Shaping a helical minibinder to a CENP-V/GFA domain

A surface that mixes greasy and charged groups poses a chemical problem: a binder must cover the nonpolar parts without stripping water from polar groups that it cannot pair. The site on this target, a CENP-V/GFA domain-containing protein from Dictyostelium, was such a surface. Its strands carried hydrophobic side chains beside a glutamate, while the surrounding loops exposed backbone, acids, a proline and a tryptophan.

Target sequence: MEINENTKEFFGSCHCGNVRFHCKLETELLNTETLRCNCSYCLKVRFWEIIVCPKDFKLLKGENDQGNYLNGSKVNDNYFCKGCGVNTYSLIKMEGVPNAPFYAVNVTTIEGITHEQLSKLKITFLDGATDNWQNEPKYHSHI

Starting binder sequence: NKKLVRKFALAIARAGSEYAKYGYVALRKYFKKQGVSEKEEKKLVDEIFKLYKKYKKELAKLKQ

Computed backbone of the complex, before any changes:
Amino acid sequence: MEINENTKEFFGSCHCGNVRFHCKLETELLNTETLRCNCSYCLKVRFWEIIVCPKDFKLLKGENDQGNYLNGSKVNDNYFCKGCGVNTYSLIKMEGVPNAPFYAVNVTTIEGITHEQLSKLKITFLDGATDNWQNEPKYHSHI
Amino acid sequence: NKKLVRKFALAIARAGSEYAKYGYVALRKYFKKQGVSEKEEKKLVDEIFKLYKKYKKELAKLKQ
């Protein structure tokens, strides 16, 4: 499947193929904001993420082939493929915050996206390590 | 606007610092859907996170 400037949806998969899903987006994929945070979890798993509303996310394969890491207060479901270890997506639940819950999907699981397209995606770098959400982290080339 | 700012700041502070980035993401999306300009959105989000830091400190004192 070819990704182009008009694409507003994608399929995603882990490396071994046991986990597959489909996402719809409100805007074109190549113009949708993506996120990289320097917080401990995101740094360790190299979690480059795109946000998807629950109504636009559909697990297609591998419901029973996933592990679930509950970090922090044990509310977020951080899924990974048990077969290959890829951290595919997380389900984020927050009471009292608008537009929650939502999925944070690993951008590198998107099928059909080229290295050039990946290199040009909009990335917002977030400084979770210092709790500074108003400013880009000083160092972010390593995230 | 002021009541909303306090409501969201408290909600994010109660959720914990590990979730703050998702509060940031959710608020930006919310204000955009409300038709708020990018400039006003940034200002409102900045105000919320200033209050978030205050509430985070206050909540930490209660947990001891």

The 64-residue binder laid its second helix across the strands, with its first helix, a connecting loop and its third helix reaching the target's loops. All structures and outcomes here were computed, and no affinity was measured. Each variant was made from, and compared with, the best design so far, initially the starting binder.

1. K29L/D46K changed binder Lys29, which formed a salt bridge with target Glu26, and Asp46, which met target Gln134 through packing and a backbone hydrogen bond. For this variant, the predicted strength of binding persisted, so the starting design stayed. Leu29 rested on target Asn99, and Lys46 still touched Gln134. Neither lost polar contact seemed essential.

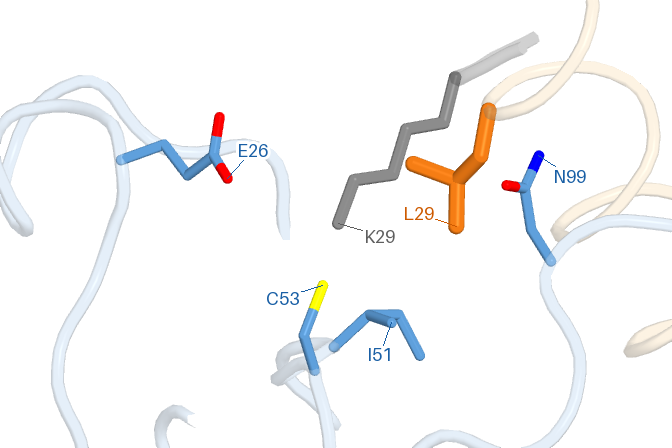
K29L near target Glu26, Ile51 and Asn99, with the old side chain gray, the new one orange and target residues blue. Dashes in these pictures mark polar contacts in a single prediction; the text goes by what most predictions agree on, which may be fewer bonds.

2. V5A/F8Y/E38K altered binder Phe8, which lay against target Pro98, and two residues without steady target contacts. The variant was predicted to keep the affinity of the best design so far and was set aside. Tyr8 still covered Pro98, probably because it retained the ring, while Ala5 and Lys38 made no lasting contact.

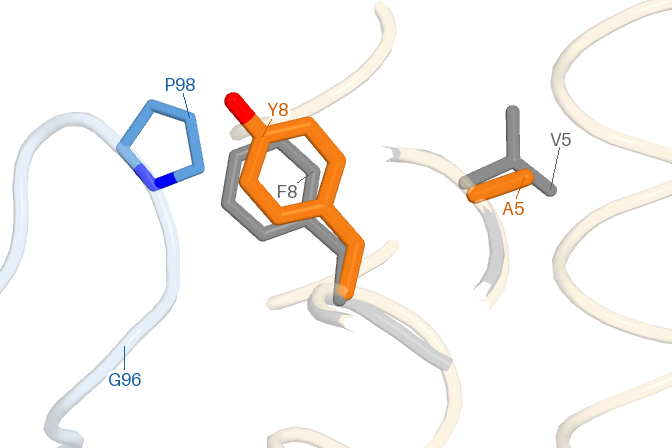
F8Y and V5A, with target Gly96 and Pro98.

3. F8L/Y52R replaced the same binder phenylalanine and Tyr52, which packed against and hydrogen-bonded to target Asp131. In this model, the pair appeared to leave the binder no better or worse at binding, and was not kept. Leu8 still reached target Pro98, and Arg52 formed a salt bridge with Asp131, plausibly an even trade.

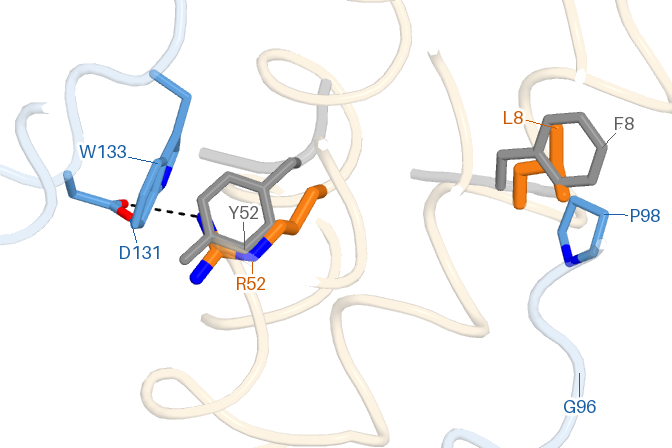
Y52R and F8L, with target Pro98, Asp131 and Trp133.

4. A26L/Y30F changed binder Ala26, which had a backbone hydrogen bond with target Asn99, and Tyr30, which leaned on target Pro98. Predicted binding strength held, and the starting design remained. Phe30 preserved the proline contact. Leu26 lost the hydrogen bond but reached target Val97 and Phe102, so added nonpolar contact may have offset the loss.

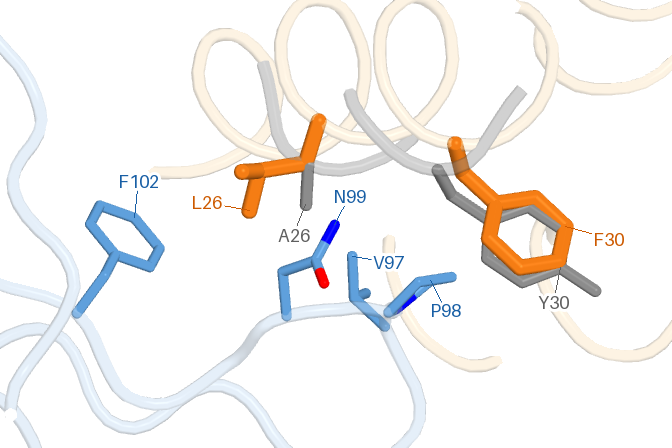
A26L and Y30F, with target Val97, Pro98, Asn99 and Phe102.

5. K29R/Y30F revisited binder Lys29, the partner of target Glu26, and Tyr30, beside target Pro98. The variant was expected to match the best design so far in affinity and was not adopted. Arg29 kept the salt bridge and also touched target Ile51, while Phe30 stayed on Pro98. Both mutations conserved the original chemistry, which likely explained the tie.

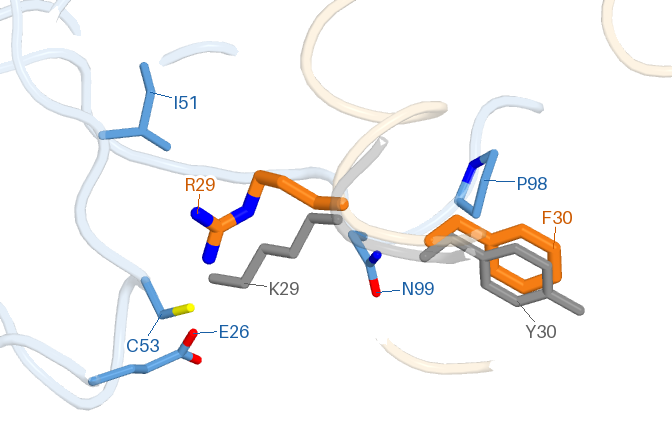
K29R and Y30F, with target Glu26, Ile51 and Pro98.

6. E18D/K53Q shortened binder Glu18, which hydrogen-bonded to the backbone of target Gly72 and Ser73, and replaced Lys53, which grazed target Asp131 and Gln134. Modelled binding came out neither better nor worse, and neither mutation was kept. Asp18 lost those bonds, presumably for lack of reach, while Gln53 gained hydrogen bonds to Asp131.

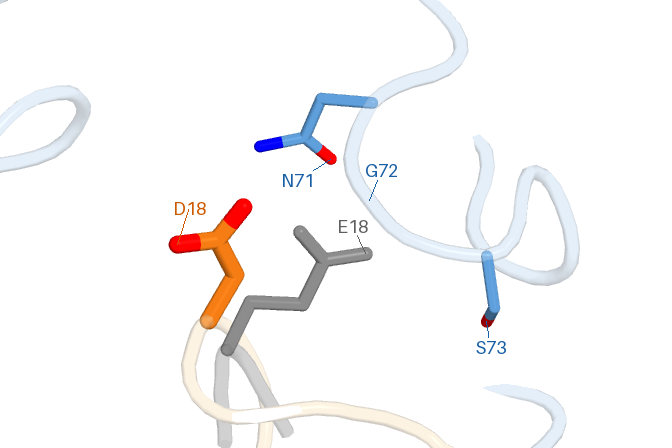
E18D, with target Asn71, Gly72 and Ser73.

7. E18K/Y19A/Y22F changed binder Glu18, beside target Gly72; Tyr19, which bonded to target Ser73 and covered Val75, Asn76 and Met94; and Tyr22, which bonded to target Glu49 and lay on Ile92, Phe102 and Ala104. Predicted binding strength persisted, leaving the starting design in place. Lys18 found target Asn71 and Asn76, and Ala19 made only glancing contact. Phe22 lost the hydrogen bond but kept the nonpolar packing, suggesting that the ring mattered more than its hydroxyl.

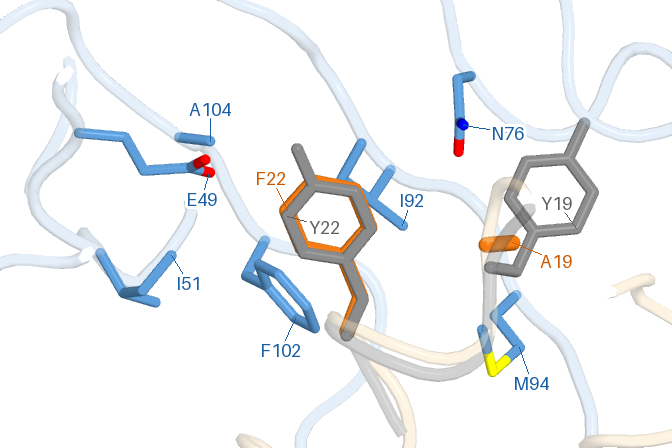
Y22F and Y19A, with target Glu49, Asn76, Ile92, Met94 and Phe102.

8. A11G/E18D trimmed binder Ala11, which touched target Gly96, and Glu18, bonded to target Gly72 and Ser73. The variant was predicted to retain the same affinity and was not carried forward. Both smaller residues merely brushed the target, so the original contacts probably contributed little in this pose.

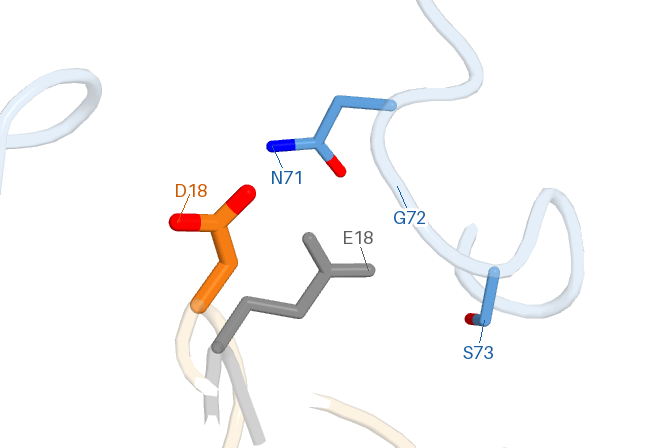
E18D, with target residues Asn71 to Ser73.

9. A20Q/Y30A/F49V changed binder Ala20 and Phe49, both against target Trp133, and Tyr30, against target Pro98. In this model, the mutations appeared to leave the binder worse at binding, and they were dropped. No reliable arrangement of the complex emerged. Glutamine may have crowded the tryptophan, but two rings were removed at the same time, so the cause stayed uncertain.

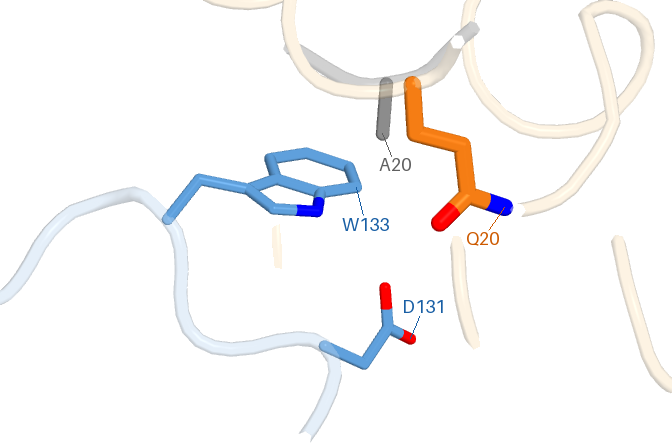
A20Q, with target Asp131 and Trp133.

10. I12L/A26L/F49V altered binder Ile12, which skimmed target Val97; Ala26, bonded to target Asn99; and Phe49, on target Trp133. Computed binding strength was maintained, and the starting design stayed. On the target, Leu12 reached Val97 and Trp133, Leu26 met Val97, Asn99 and Phe102, and Val49 touched Trp133 and Gln134. Valine was thus tolerated here, making it a less likely sole cause of the previous loss.

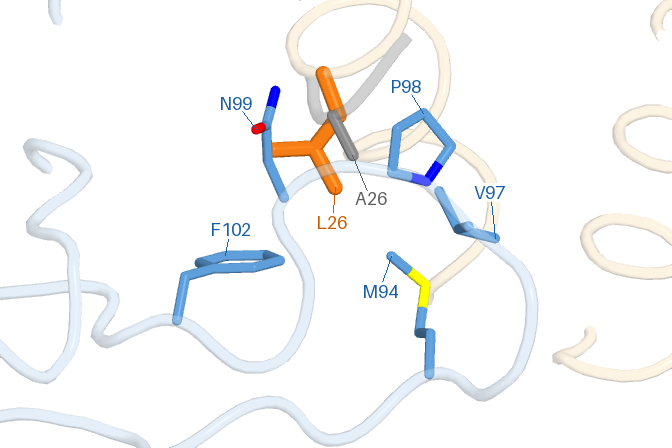
A26L, with target Val97, Asn99 and Phe102.

11. A9G/A26L/K29R changed binder Ala9, which had no steady contact, along with Ala26 and Lys29, partners of target Asn99 and Glu26. The variant was expected to keep the affinity of the best design so far and was set aside. Leu26 again met target Val97 and Phe102, while Arg29 switched to target Glu33. Exchanging one acid for another probably changed little.

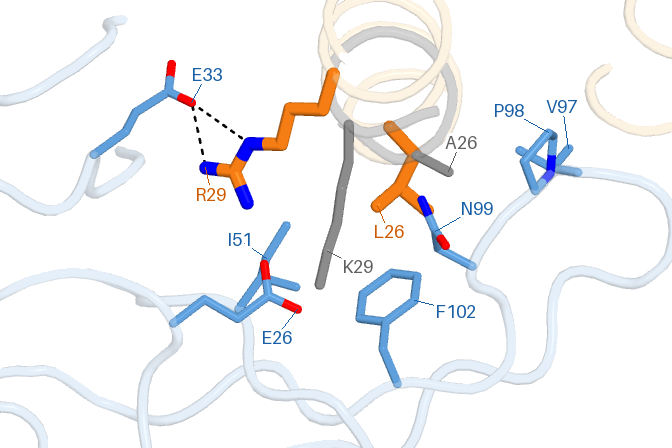
A26L and K29R, with target Glu26, Glu33, Val97 and Phe102.

12. A11P/Y24W/R28I replaced binder Ala11, Tyr24 and Arg28, which respectively met target Gly96, Leu126 and, through a salt bridge, Glu33. The modelled binder appeared worse at binding, so the variant was discarded. Its placement on the target was uncertain. Proline lacks the amide hydrogen that a helix needs and may have distorted the first helix, although the larger ring or lost charge could also have contributed.

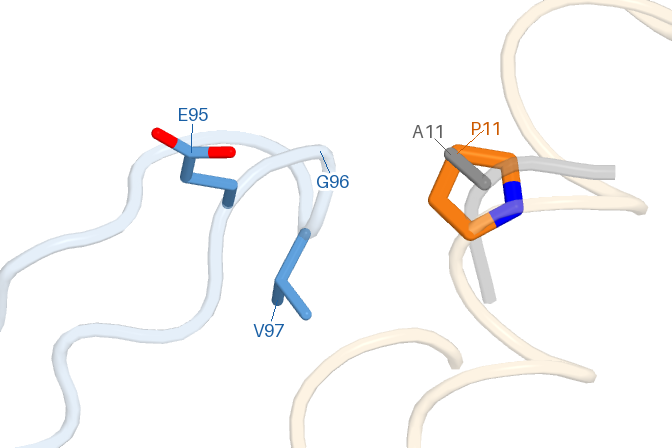
A11P, with target Glu95, Gly96 and Val97.

13. Y52K/K56A changed two binder partners of target Asp131, the hydrogen-bonded Tyr52 and the salt-bridged Lys56. Predicted binding strength persisted, and neither mutation was retained. Ala56 lost contact, but Lys52 took over the salt bridge, suggesting that the charge could come from either helical turn.

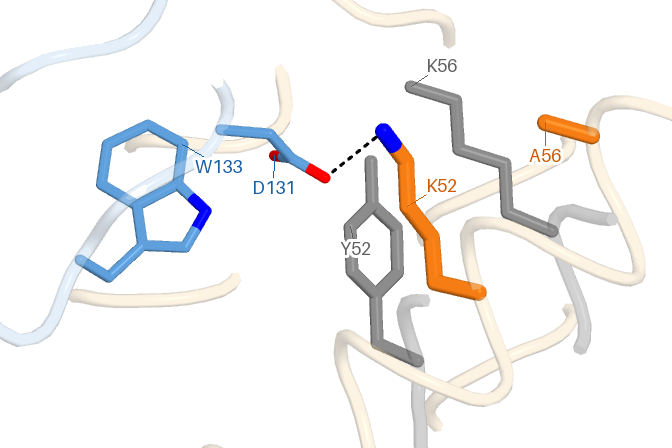
Y52K and K56A, with target Asp131 and Trp133.

14. K21Y/Y30T/F49H changed binder Lys21, which paired with target Glu49 and touched Cys37 and Trp133; Tyr30, on target Pro98; and Phe49, on Trp133. The variant was predicted to gain affinity and became the best design so far. Tyr21 hydrogen-bonded to Glu49 while covering target Cys37, Cys42 and Leu126. Thr30 bonded to target Asn99, and His49 stayed on Trp133 while bonding to target Gln134 and the Asp131 backbone. Combining packing with polar pairing probably helped, though no mutation could be credited alone.

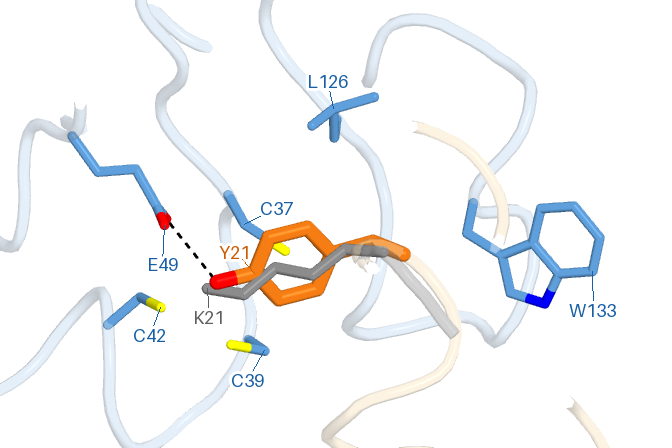
K21Y, with target Cys37, Cys42, Glu49, Leu126 and Trp133.

15. Y22M/Y52M removed two binder rings: Tyr22, which bonded to target Glu49 amid Ile92, Met94, Phe102 and Ala104, and Tyr52, which bonded to target Asp131 and touched Trp133. In this model, the pair appeared to leave the binder worse at binding, and was rejected. Met22 kept most of the packing, Met52 hardly reached the target, and both hydrogen bonds vanished. Since Phe22 had been tolerated, the likelier costs were losing that ring or leaving Asp131 without a partner at binder position 52.

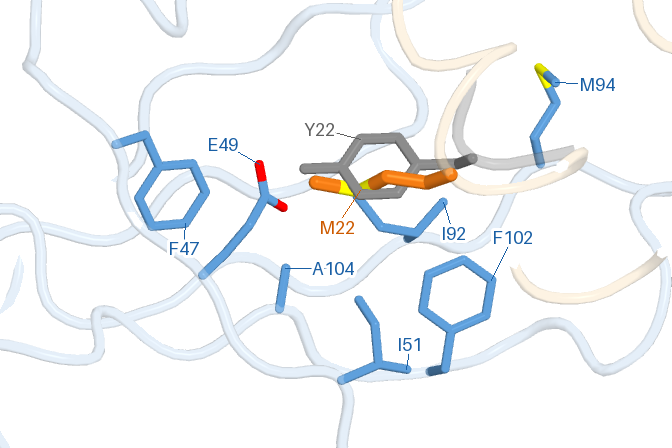
Y22M, with target Glu49, Ile92, Met94, Phe102 and Ala104.

16. A15V/Y21R/G23W changed binder Ala15, on target Met94; Tyr21, bonded to target Glu49; and Gly23, which only grazed target Met94 and Val97. Predicted binding strength grew, and all three mutations were carried forward. The binder shifted, with Val15 on target Gly96 and Val97, and Trp23 covering target Pro98 and hydrogen-bonding to the Gly96 backbone. Arg21 restored the Glu49 salt bridge while touching target Cys37, Leu126 and Trp133. The larger side chains at 15 and 23 may have gripped the loop better, but their effects were not isolated.

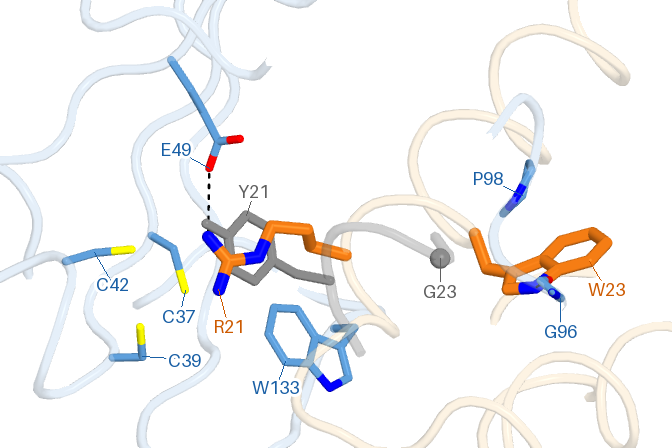
Y21R and G23W, with target Cys37, Glu49, Gly96, Pro98 and Trp133.

17. E18L/R28A/H49L replaced three hydrogen-bonding binder residues: Glu18 at target Ser73, Arg28 at the target Gln134 backbone, and His49 at target Asn132 and Gln134. The variant was predicted to lose a great deal of affinity and was dropped. No dependable pose was found. Each position had tolerated or carried other residues, or contacted other partners, so the simultaneous loss of three polar links was a plausible but unproven cause.

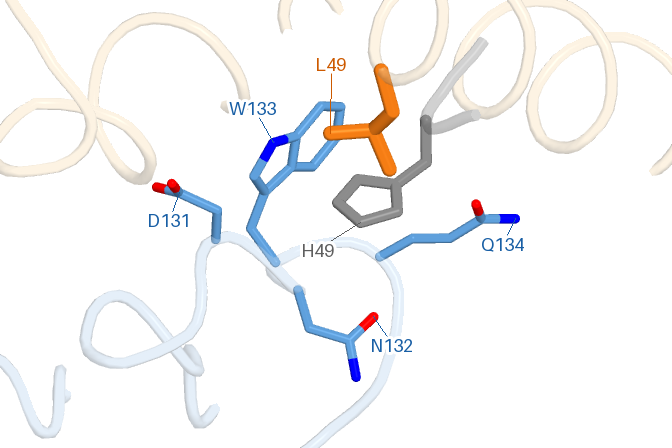
H49L, with target Asp131, Asn132, Trp133 and Gln134.

18. Y24F/Y52Q changed binder Tyr24, against target Trp133 and Gln134, and Tyr52, which covered and bonded to target Asp131. The modelled binder appeared worse at binding, and neither mutation was kept. Phe24 retained its contacts and added target Leu126, while Gln52 bonded to Asp131 and Trp133. These local contacts did not explain the decline, though binder Glu18 lost its hold on target Gly72 and Ser73.

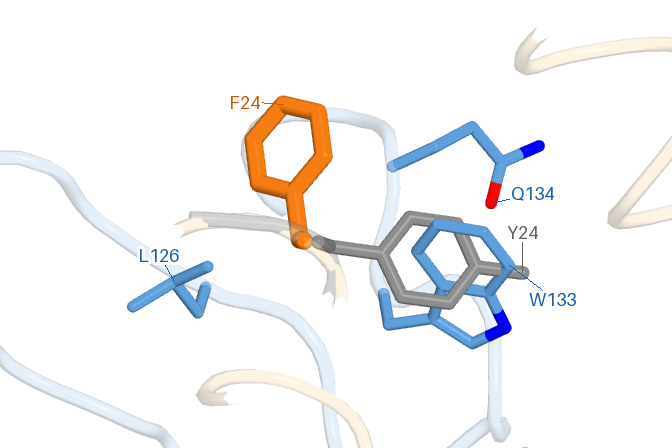
Y24F, with target Leu126, Trp133 and Gln134.

19. A26W/H49F changed binder Ala26, now against target Pro98, and His49, bonded to target Asn132 and Gln134. Predicted binding strength grew, and both mutations were kept. Trp26 lay on Pro98, and the restored Phe49 packed against target Trp133 and Gln134, while binder Arg28 regained its salt bridge with target Glu33. Broader nonpolar contact may have outweighed the histidine's lost hydrogen bonds, although the two mutations were not tested separately.

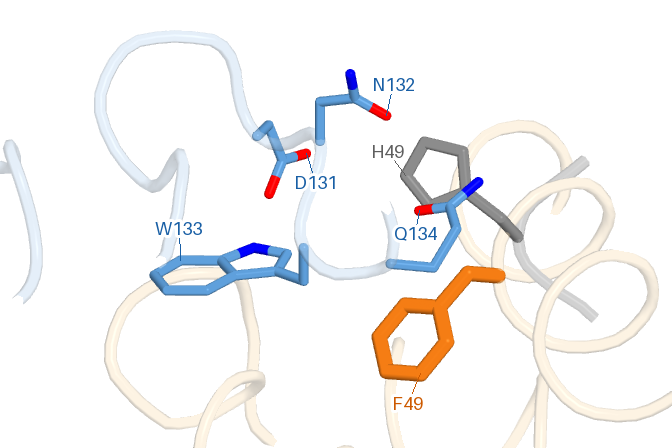
H49F, with target Asp131, Asn132, Trp133 and Gln134.

This last variant was the best overall, with a confidently modelled interface and far better predicted binding than the start. Its net mutations were A15V/K21R/G23W/A26W/Y30T.

Final binder sequence: NKKLVRKFALAIARVGSEYARYWYVWLRKTFKKQGVSEKEEKKLVDEIFKLYKKYKKELAKLKQ

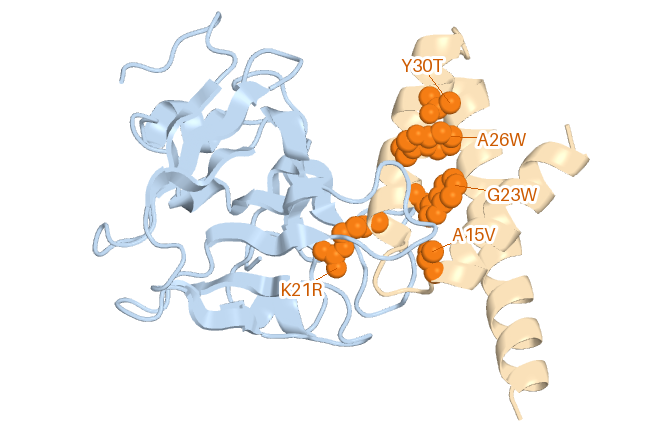
The whole final complex, with the target pale blue, the binder pale orange and side chains that differ from the start as orange spheres.

The predictions favored a binder anchored by its second helix. This meant an aromatic ring at binder position 22 over target Ile51, Ile92 and Phe102, and a long side chain with a polar tip at 21, finally arginine, to pair with target Glu49. They also favored covering the target loop from Gly96 to Pro98 with binder Val15, Trp23 and Trp26, although these arrived alongside other mutations. Around target Leu126, Trp133 and Gln134, the preferred binder had a small Ala20 and rings at 24 and 49. At the rim, binder Glu18 and Tyr19 met target Ser73, Arg28 met target Glu33, and tyrosine or a positive side chain at 52 suited target Asp131.

The combinations to avoid, on these predictions, were those that put proline in the first helix, enlarged binder Ala20 while removing nearby rings, placed methionine or glutamine at 52, or stripped several polar rim contacts at once. Conservative swaps at the edges, and leucine at 26, brought no predicted gain in the variants that carried them.